# Side-chain changes in a nanobody against a RusA endodeoxyribonuclease

The target is a bacterial RusA family crossover junction endodeoxyribonuclease.

Target sequence: MIELPITPVPKPRMTRADRWKQRECVIRYWEFKDNIRSEFHDNNYTFPVPAHVIFLMPIPQSWSQKKQQKMLGQPHLQRPDKDNLEKAILDALFEEDSHVWDGRVSKFWSRTGKILIKEITPCCYIFD

Starting nanobody, numbered sequentially: QVKLEESGGGLVQAGRSLRLSCAASEHSSSTYGLGWFRQAPGKERESVAVISSRGGRTSYADSVKGRFTISRDNAKKTLYLQMNSLKPEDTAVYYCAAYDFAYDEPSSWGQGTQVTVSS

The two are predicted to dock like this:
């Protein structure tokens, strides 16, 4: 199992509403990709296909201690969307990702941001 | 929450330099980036510069490119803004800001420090 001490970052959406807000999210995304590439290179990791990619989303410090305790380990039911998180890590690792044909993506609240990647059994399609 | 305290503001002549500092107390793994914003009298607060969590990426407003440099020292939990070739148009209250994971907007703000550039 691959464990990345990297807080998940989604691929930014194209919008014209606030150029500076997009700039921070863009530099955040570029640094995220740099960090993912460095972790894979330094540890000689290979992304498994199919994989279960688990995004551990950091609990906001602005929440009350009671809410932080309640939400710890729970499914993350807000933005960023899991497809944007998956796209960000695949864009970091691959110029083209059409070979990633199967997998699972989950996101949970956690005390620290992390990404866990484990190989799983391929899905079976039942043919006639 | 991250607590942010700015320092280093003051009155300075045009063409001179000033360095702002921001002490970021209370580490949080949910903090991504840090930034400098400014607000001149009668104007909206605008972003000046942003720096990524590990400092590998930066971005600047067009009006300050080549004159201002953002940097951070994560061991000292300090954000810096080196302001060179100051112009009267740079006169503003400067704010340190922190971005949280879930938001495209800053989640925490400092109290601000006044920078006044005289001609």
């Amino acid at each position: 199992m691959i464990e990345l001490p990297i807080t998940p970052v989604p691929k930014p959406r194209m919008t014209r509403a606030d150029r500076w807000k997009q700039r921070e999210c863009v530099i955040r995304y570029w640094e995220f990709k740099d960090n993912i590439r460095s972790e894979f290179h330094d540890n000689n990791y290979t992304f498994p296909v199919p994989a279960h990619v688990i995004f551990l989303m950091p609990i906001p410090q602005s929440w009350s201690q009671k809410k932080q305790q309640k939400m710890l380990g729970q499914p993350h039911l807000q933005r960023p969307d899991k497809d944007n998180l998956e796209k960000a890590i695949l864009d970091a690792l691959f110029e083209e990702d059409s070979h990633v044909w199967d997998g699972r993506v989950s996101k949970f609240w956690s005390r620290t941001g992390k990404i866990l990647i484990k190989e799983i059994t391929p899905c079976c399609y039942i043919f006639d | 929450q991250v607590k942010l305290e700015e320092s280093g503001g003051g009155l300075v002549q045009a063409g001179r330099s000033l360095r702002l500092s921001c002490a970021a107390s209370e580490h949080s793994s949910s903090t991504y980036g840090l930034g400098w914003f400014r607000q001149a009298p009668g104007k909206e607060r605008e972003s000046v510069a942003v720096i990524s969590s590990r400092g590998g990426r930066t971005s600047y407003a067009d009006s300050v490119k080549g004159r201002f440099t953002i940097s951070r020292d994560n061991a000292k939990k300090t954000l810096y803004l080196q302001m060179n070739s100051l112009k009267p148009e740079d006169t503003a209250v400067y704010y340190c800001a922190a971005y949280d994971f879930a938001y495209d907007e800053p989640s925490s703000w400092g109290q601000g420090t006044q920078v006044t550039v005289s001609s």

All structures and binding effects described here are computed, not measured.

## G55->S and Y103->S

The binder's G55 in CDR2 and Y103 in CDR3 make backbone hydrogen bonds to target E31 and R28, respectively. The predicted consequence of changing both to serine is a gain in binding, and this mutant becomes the current lead.

Both bonds persist, and S55 adds a side-chain bond to E31. The pose shifts: binder F37 now meets target W20, while binder S53 loses its bonds to E31. A hydroxyl suits that carboxylate, but neither change can be credited alone.

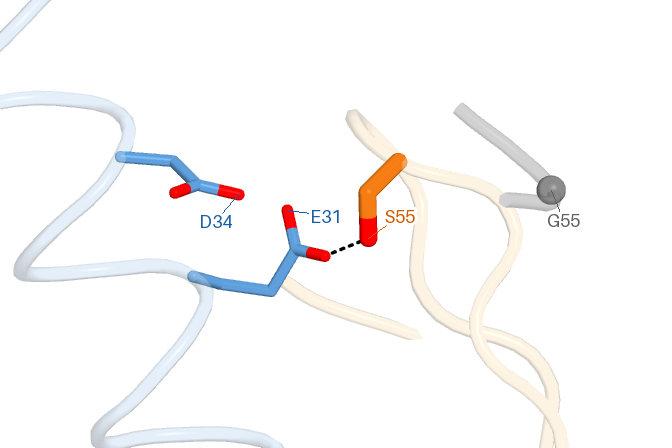
G55->S near target E31 and D34, with the old side chain gray, the new one orange and target residues blue. Dashes in these pictures mark polar contacts in a single prediction; the text goes by what most predictions agree on, which may be fewer bonds.

## R54->T

In CDR2, R54 hydrogen-bonds to target N35 and S38, and through its backbone to E31. The threonine mutant is predicted to lose much of the current lead's affinity. No reliable pose emerges, probably because threonine cannot match arginine's reach.

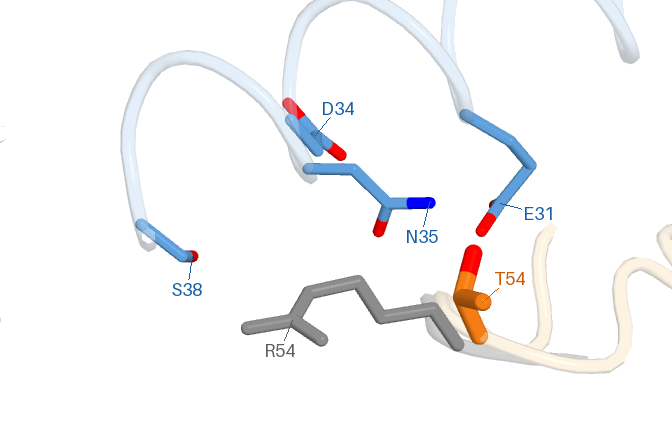
R54->T with target E31, D34, N35 and S38.

## S30->F

S30 in CDR1 only grazes target T7. Phenylalanine here is modelled as a large regression. The ring finds no stable partner, and binder R57 loses its salt bridge to target E31, perhaps because the added bulk disturbs the loops.

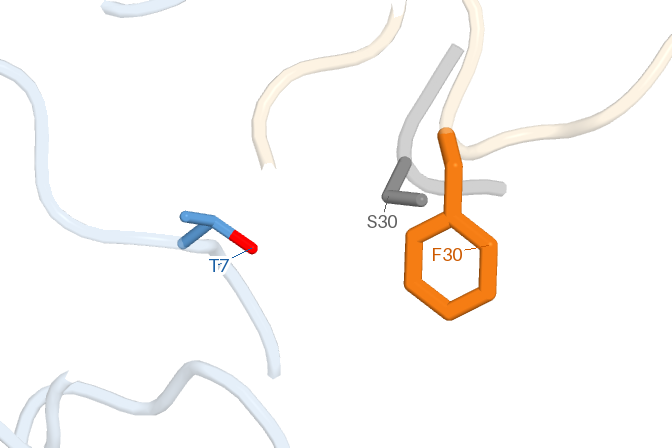
S30->F beside target T7.

## F101->I and S103->A

F101 in CDR3 rests against target T7, V9, R28, E31 and F32, and both it and S103 make backbone bonds to R28. For complex formation, the pair of changes brings a large predicted loss, with no dependable pose. Isoleucine may fill the ring's site poorly, though the alanine could also contribute.

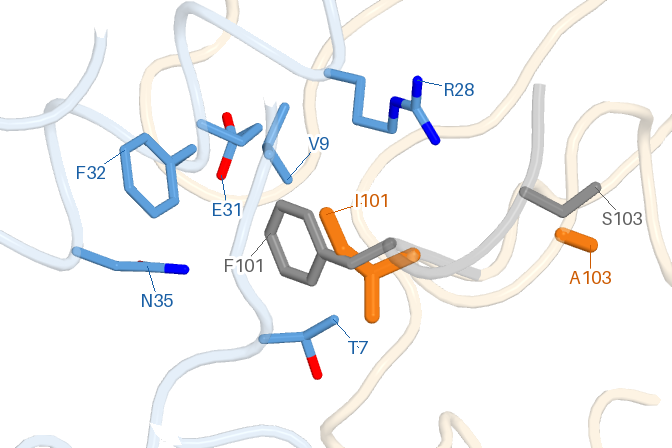
F101->I and S103->A with target T7, V9, R28, E31, F32 and N35.

## S52->L

S52 in CDR2 lies against target E31 and hydrogen-bonds to it. The leucine mutant is expected to bind far more weakly, and its placement is uncertain. Leucine lacks the hydroxyl and probably crowds the carboxylate.

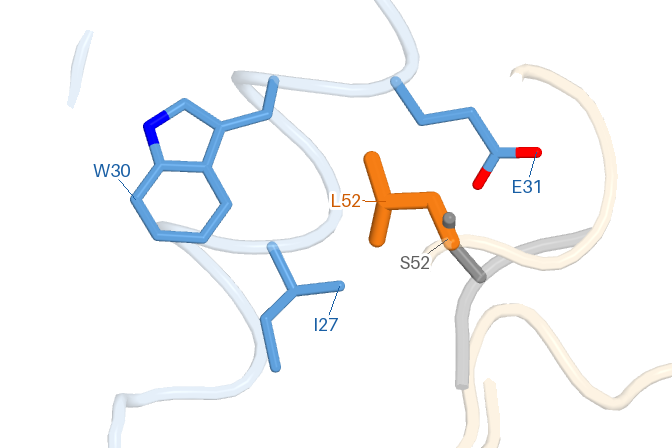
S52->L with target I27, W30 and E31.

## S59->D and F101->G

S59 in CDR2 hydrogen-bonds to target R23, while F101 covers the patch around target V9 and F32. In the prediction, this mutant falls far behind the current lead and has no convincing pose. Aspartate might seem to suit an arginine, but glycine removes an entire packing ring, and the two effects cannot be separated.

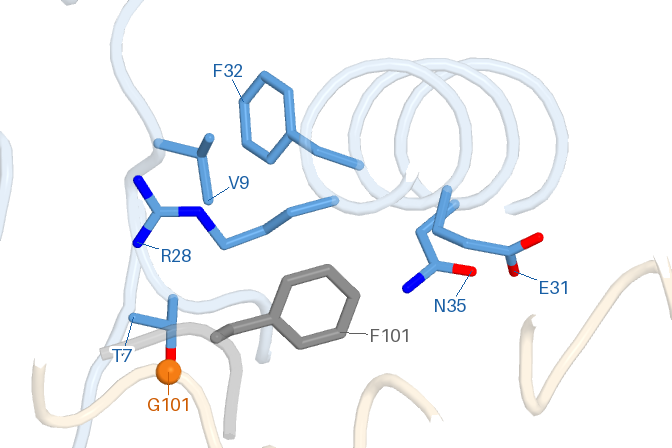
F101->G with target T7, V9, R28, E31, F32 and N35.

## Y99->N

Y99 in CDR3 both presses against target E24 and hydrogen-bonds to it. The computed consequence of asparagine is a large loss of binding, without a settled pose. Although polar, asparagine is probably too short to replace the ring and its hydroxyl.

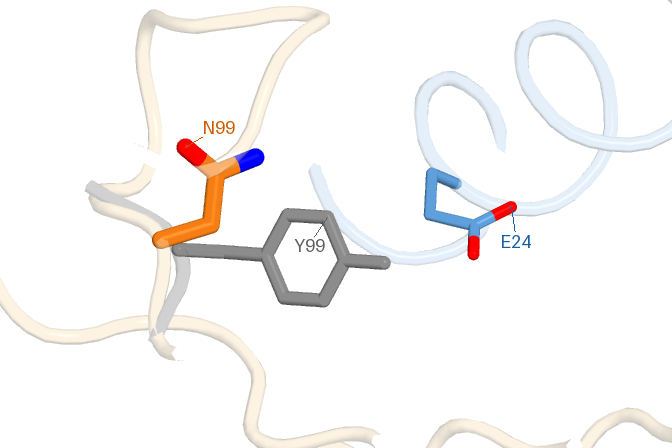
Y99->N beside target E24.

## S30->L and A102->Q

S30 brushes target T7, and A102 in CDR3 lightly touches target T7, R28 and P58. The double mutant is predicted to lose affinity. L30 remains marginal and Q102 packs against P58, but binder S103 loses its backbone bond to target R28. The new packing may not repay that loss, for which either change could be responsible.

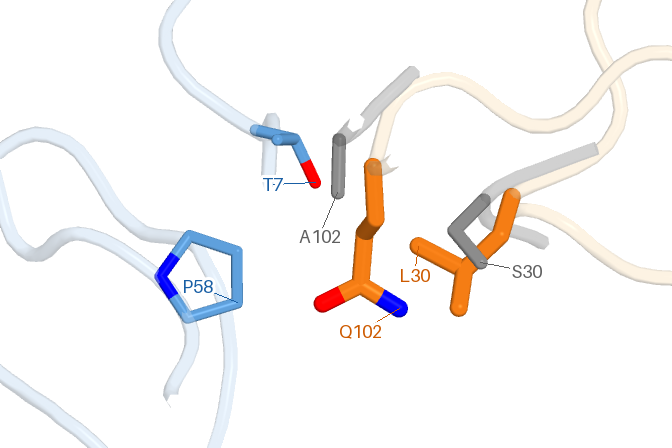
A102->Q and S30->L with target T7 and P58.

## R54->Y

R54 reaches target N35 and S38, with its backbone bonded to E31. Tyrosine is modelled as a severe regression, and no trustworthy pose is found. As with threonine, a lone hydroxyl seems a poor substitute for arginine's flexible chain and multiple hydrogen-bond donors.

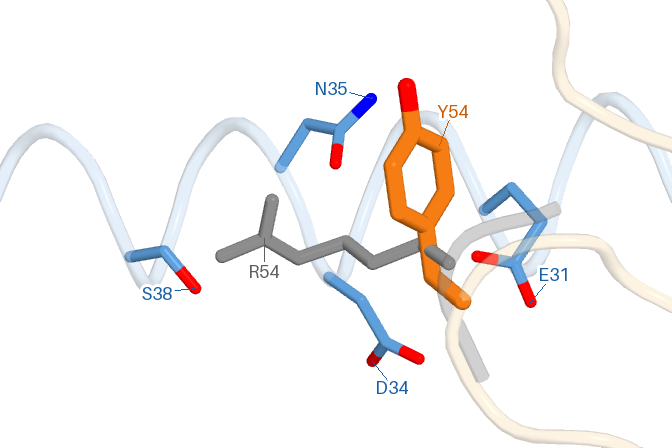
R54->Y with target E31, D34, N35 and S38.

## Y32->W

Y32 in CDR1 contacts target I27, R28 and E31 and hydrogen-bonds to the backbone of E24. Tryptophan brings a predicted gain in binding, and the mutant becomes the current lead.

W32 gives up the hydrogen bond and packs against E24, I27 and R28. Its broader ring probably covers this helix face better, including the nonpolar stems of the charged residues.

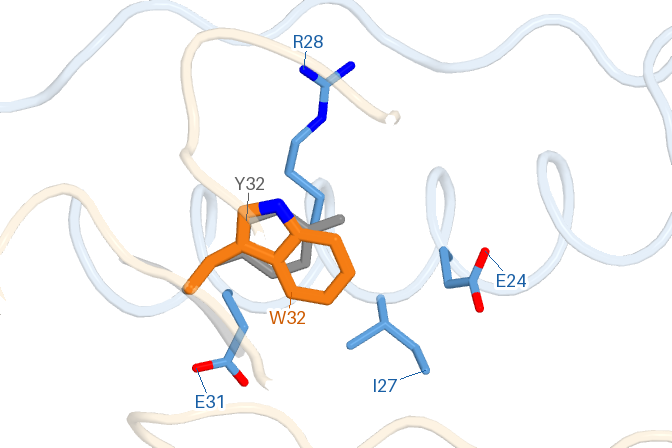
Y32->W with target E24, I27, R28 and E31.

## S30->R

In the current lead, S30 has no persistent target contact. The arginine mutant is expected to lose a great deal of affinity. R30 finds no steady partner either, so contacts do not explain the result, although all three larger residues tried here appear in poorer mutants.

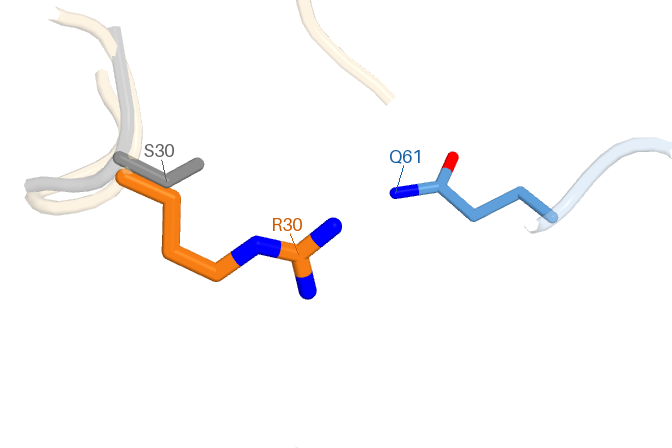
S30->R near target Q61.

## S55->H and D104->G

S55 bonds to target E31 through both backbone and side chain, while D104 in CDR3 skims target C25 and R28. Together the changes are computed to be a step back from the current lead.

H55 keeps the backbone bond and packs against E31 and D34, but the side-chain bond disappears. G104 makes only glancing contact. Losing either the hydroxyl or the negative charge near R28 could be the cause.

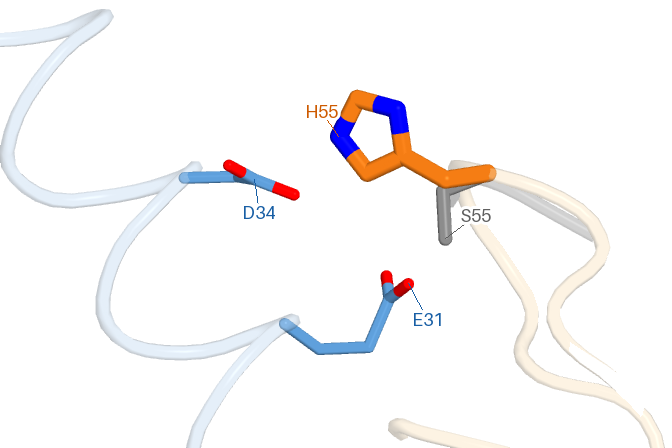
S55->H with target E31 and D34.

## R54->P and S55->I

Both CDR2 residues hydrogen-bond to target E31, and R54 also bonds to N35 and S38. The predicted effect on complex formation is a large loss.

P54 hardly meets E31, and I55 merely rests against target D34. Proline has no backbone NH and isoleucine no hydroxyl, so the pair probably strips this polar site of its partners.

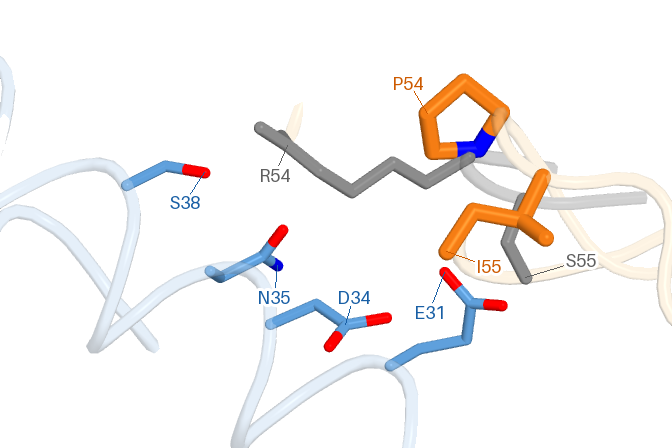
R54->P and S55->I with target E31, D34, N35 and S38.

## T31->I

T31 in CDR1 makes no lasting contact with the target. The isoleucine mutant is predicted to keep roughly the affinity of the current lead and is not carried forward. I31 also stays clear of the target, consistent with the neutral result.

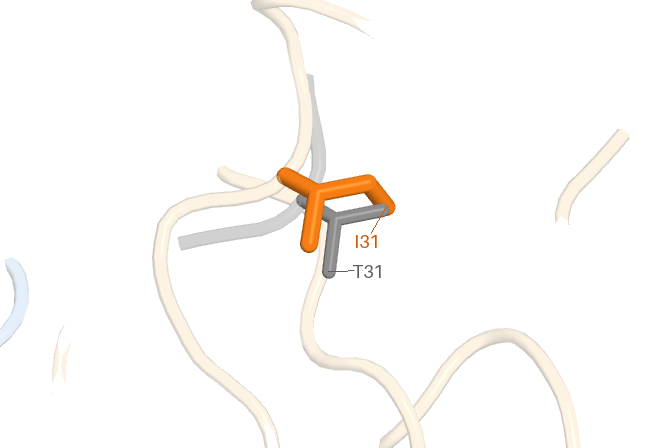
Close-up of T31->I in the binder.

## S29->L

S29 in CDR1 has no steady target partner in the current lead. Leucine is modelled as a regression. It gains no contact, while binder R57 loses its salt bridge to target E31 and binder S103 its backbone bond to target R28. The effect is probably indirect, through loop shape.

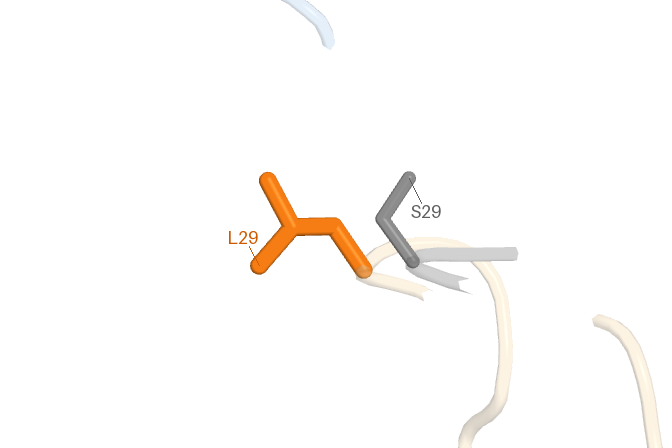
Close-up of S29->L in the binder.

## P106->I

P106 in CDR3 does not consistently touch the target. Isoleucine causes a large computed loss of binding and leaves the pose unresolved. Contacts offer no explanation, but proline's rigid backbone may hold CDR3 in shape.

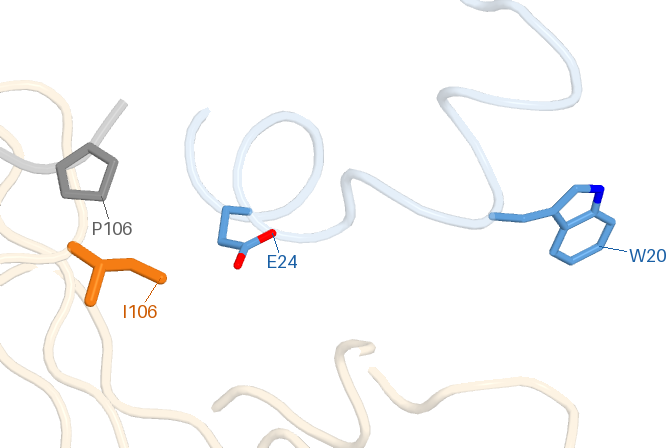
P106->I with target W20 and E24.

## S53->I

S53 in CDR2 now only grazes target E31. The isoleucine mutant is predicted to gain affinity and becomes the current lead.

I53 has no steady target contact, and binder R54 and S55 lose their backbone bonds to E31. The contacts therefore do not account for the gain, which might arise within the loop itself.

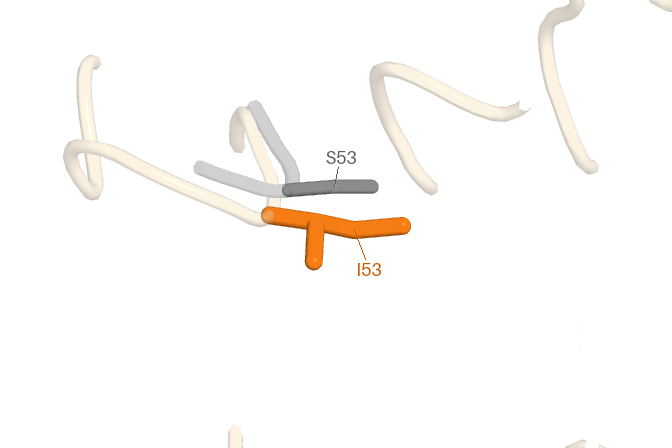
Close-up of S53->I in the binder.

## F101->Y

F101 lies against target T7, V9, R28, E31 and F32, with a backbone bond to R28. In the model, tyrosine is a regression from the current lead, which is retained.

Y101 keeps all these contacts. Binder R54 and S55 even regain their backbone bonds to E31, and R54 packs against target N35. The contacts leave the loss unexplained, though burying a hydroxyl in a partly nonpolar site may be costly.

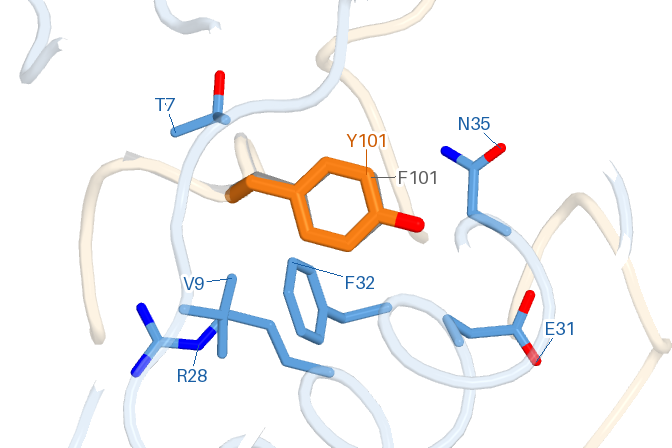
F101->Y with target T7, V9, R28, E31, F32 and N35.

## The resulting design

The best design carries G55->S, Y103->S, Y32->W and S53->I. It is predicted to bind far better than the starting nanobody, with a confidently modelled interface.

Final sequence: QVKLEESGGGLVQAGRSLRLSCAASEHSSSTWGLGWFRQAPGKERESVAVISIRSGRTSYADSVKGRFTISRDNAKKTLYLQMNSLKPEDTAVYYCAAYDFASDEPSSWGQGTQVTVSS

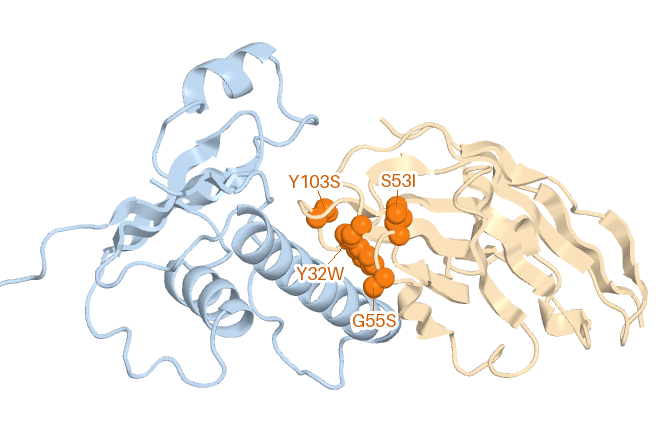
The whole final complex, with the target pale blue, the binder pale orange and side chains that differ from the start as orange spheres.

## What the target wants from a binder

The predictions favor aromatic side chains at three binder positions: tryptophan at 32 against target E24, I27, R28 and E31, tyrosine at 99 against target E24, and phenylalanine at 101 in the patch around target T7, V9 and F32.

In CDR2 they favor small hydroxyl groups at 52 and 55 for target E31, and arginine at 54 to reach target N35 and S38. Binder R57 completes this polar site with salt bridges to target E31 and D34. Further support comes from binder D104 and E105, paired with target R28 and K21, from binder S59 at target R23, and from framework F37 and S47 against target W20, although none of these is tested alone.

The predictions disfavor bulk at binder positions 29, 30 and 52, shortening Y99, and replacing R54, F101 or P106. Little direct contact does not make a position free to change: isoleucine is favored at 53, neutral at 31 and strongly disfavored at 106.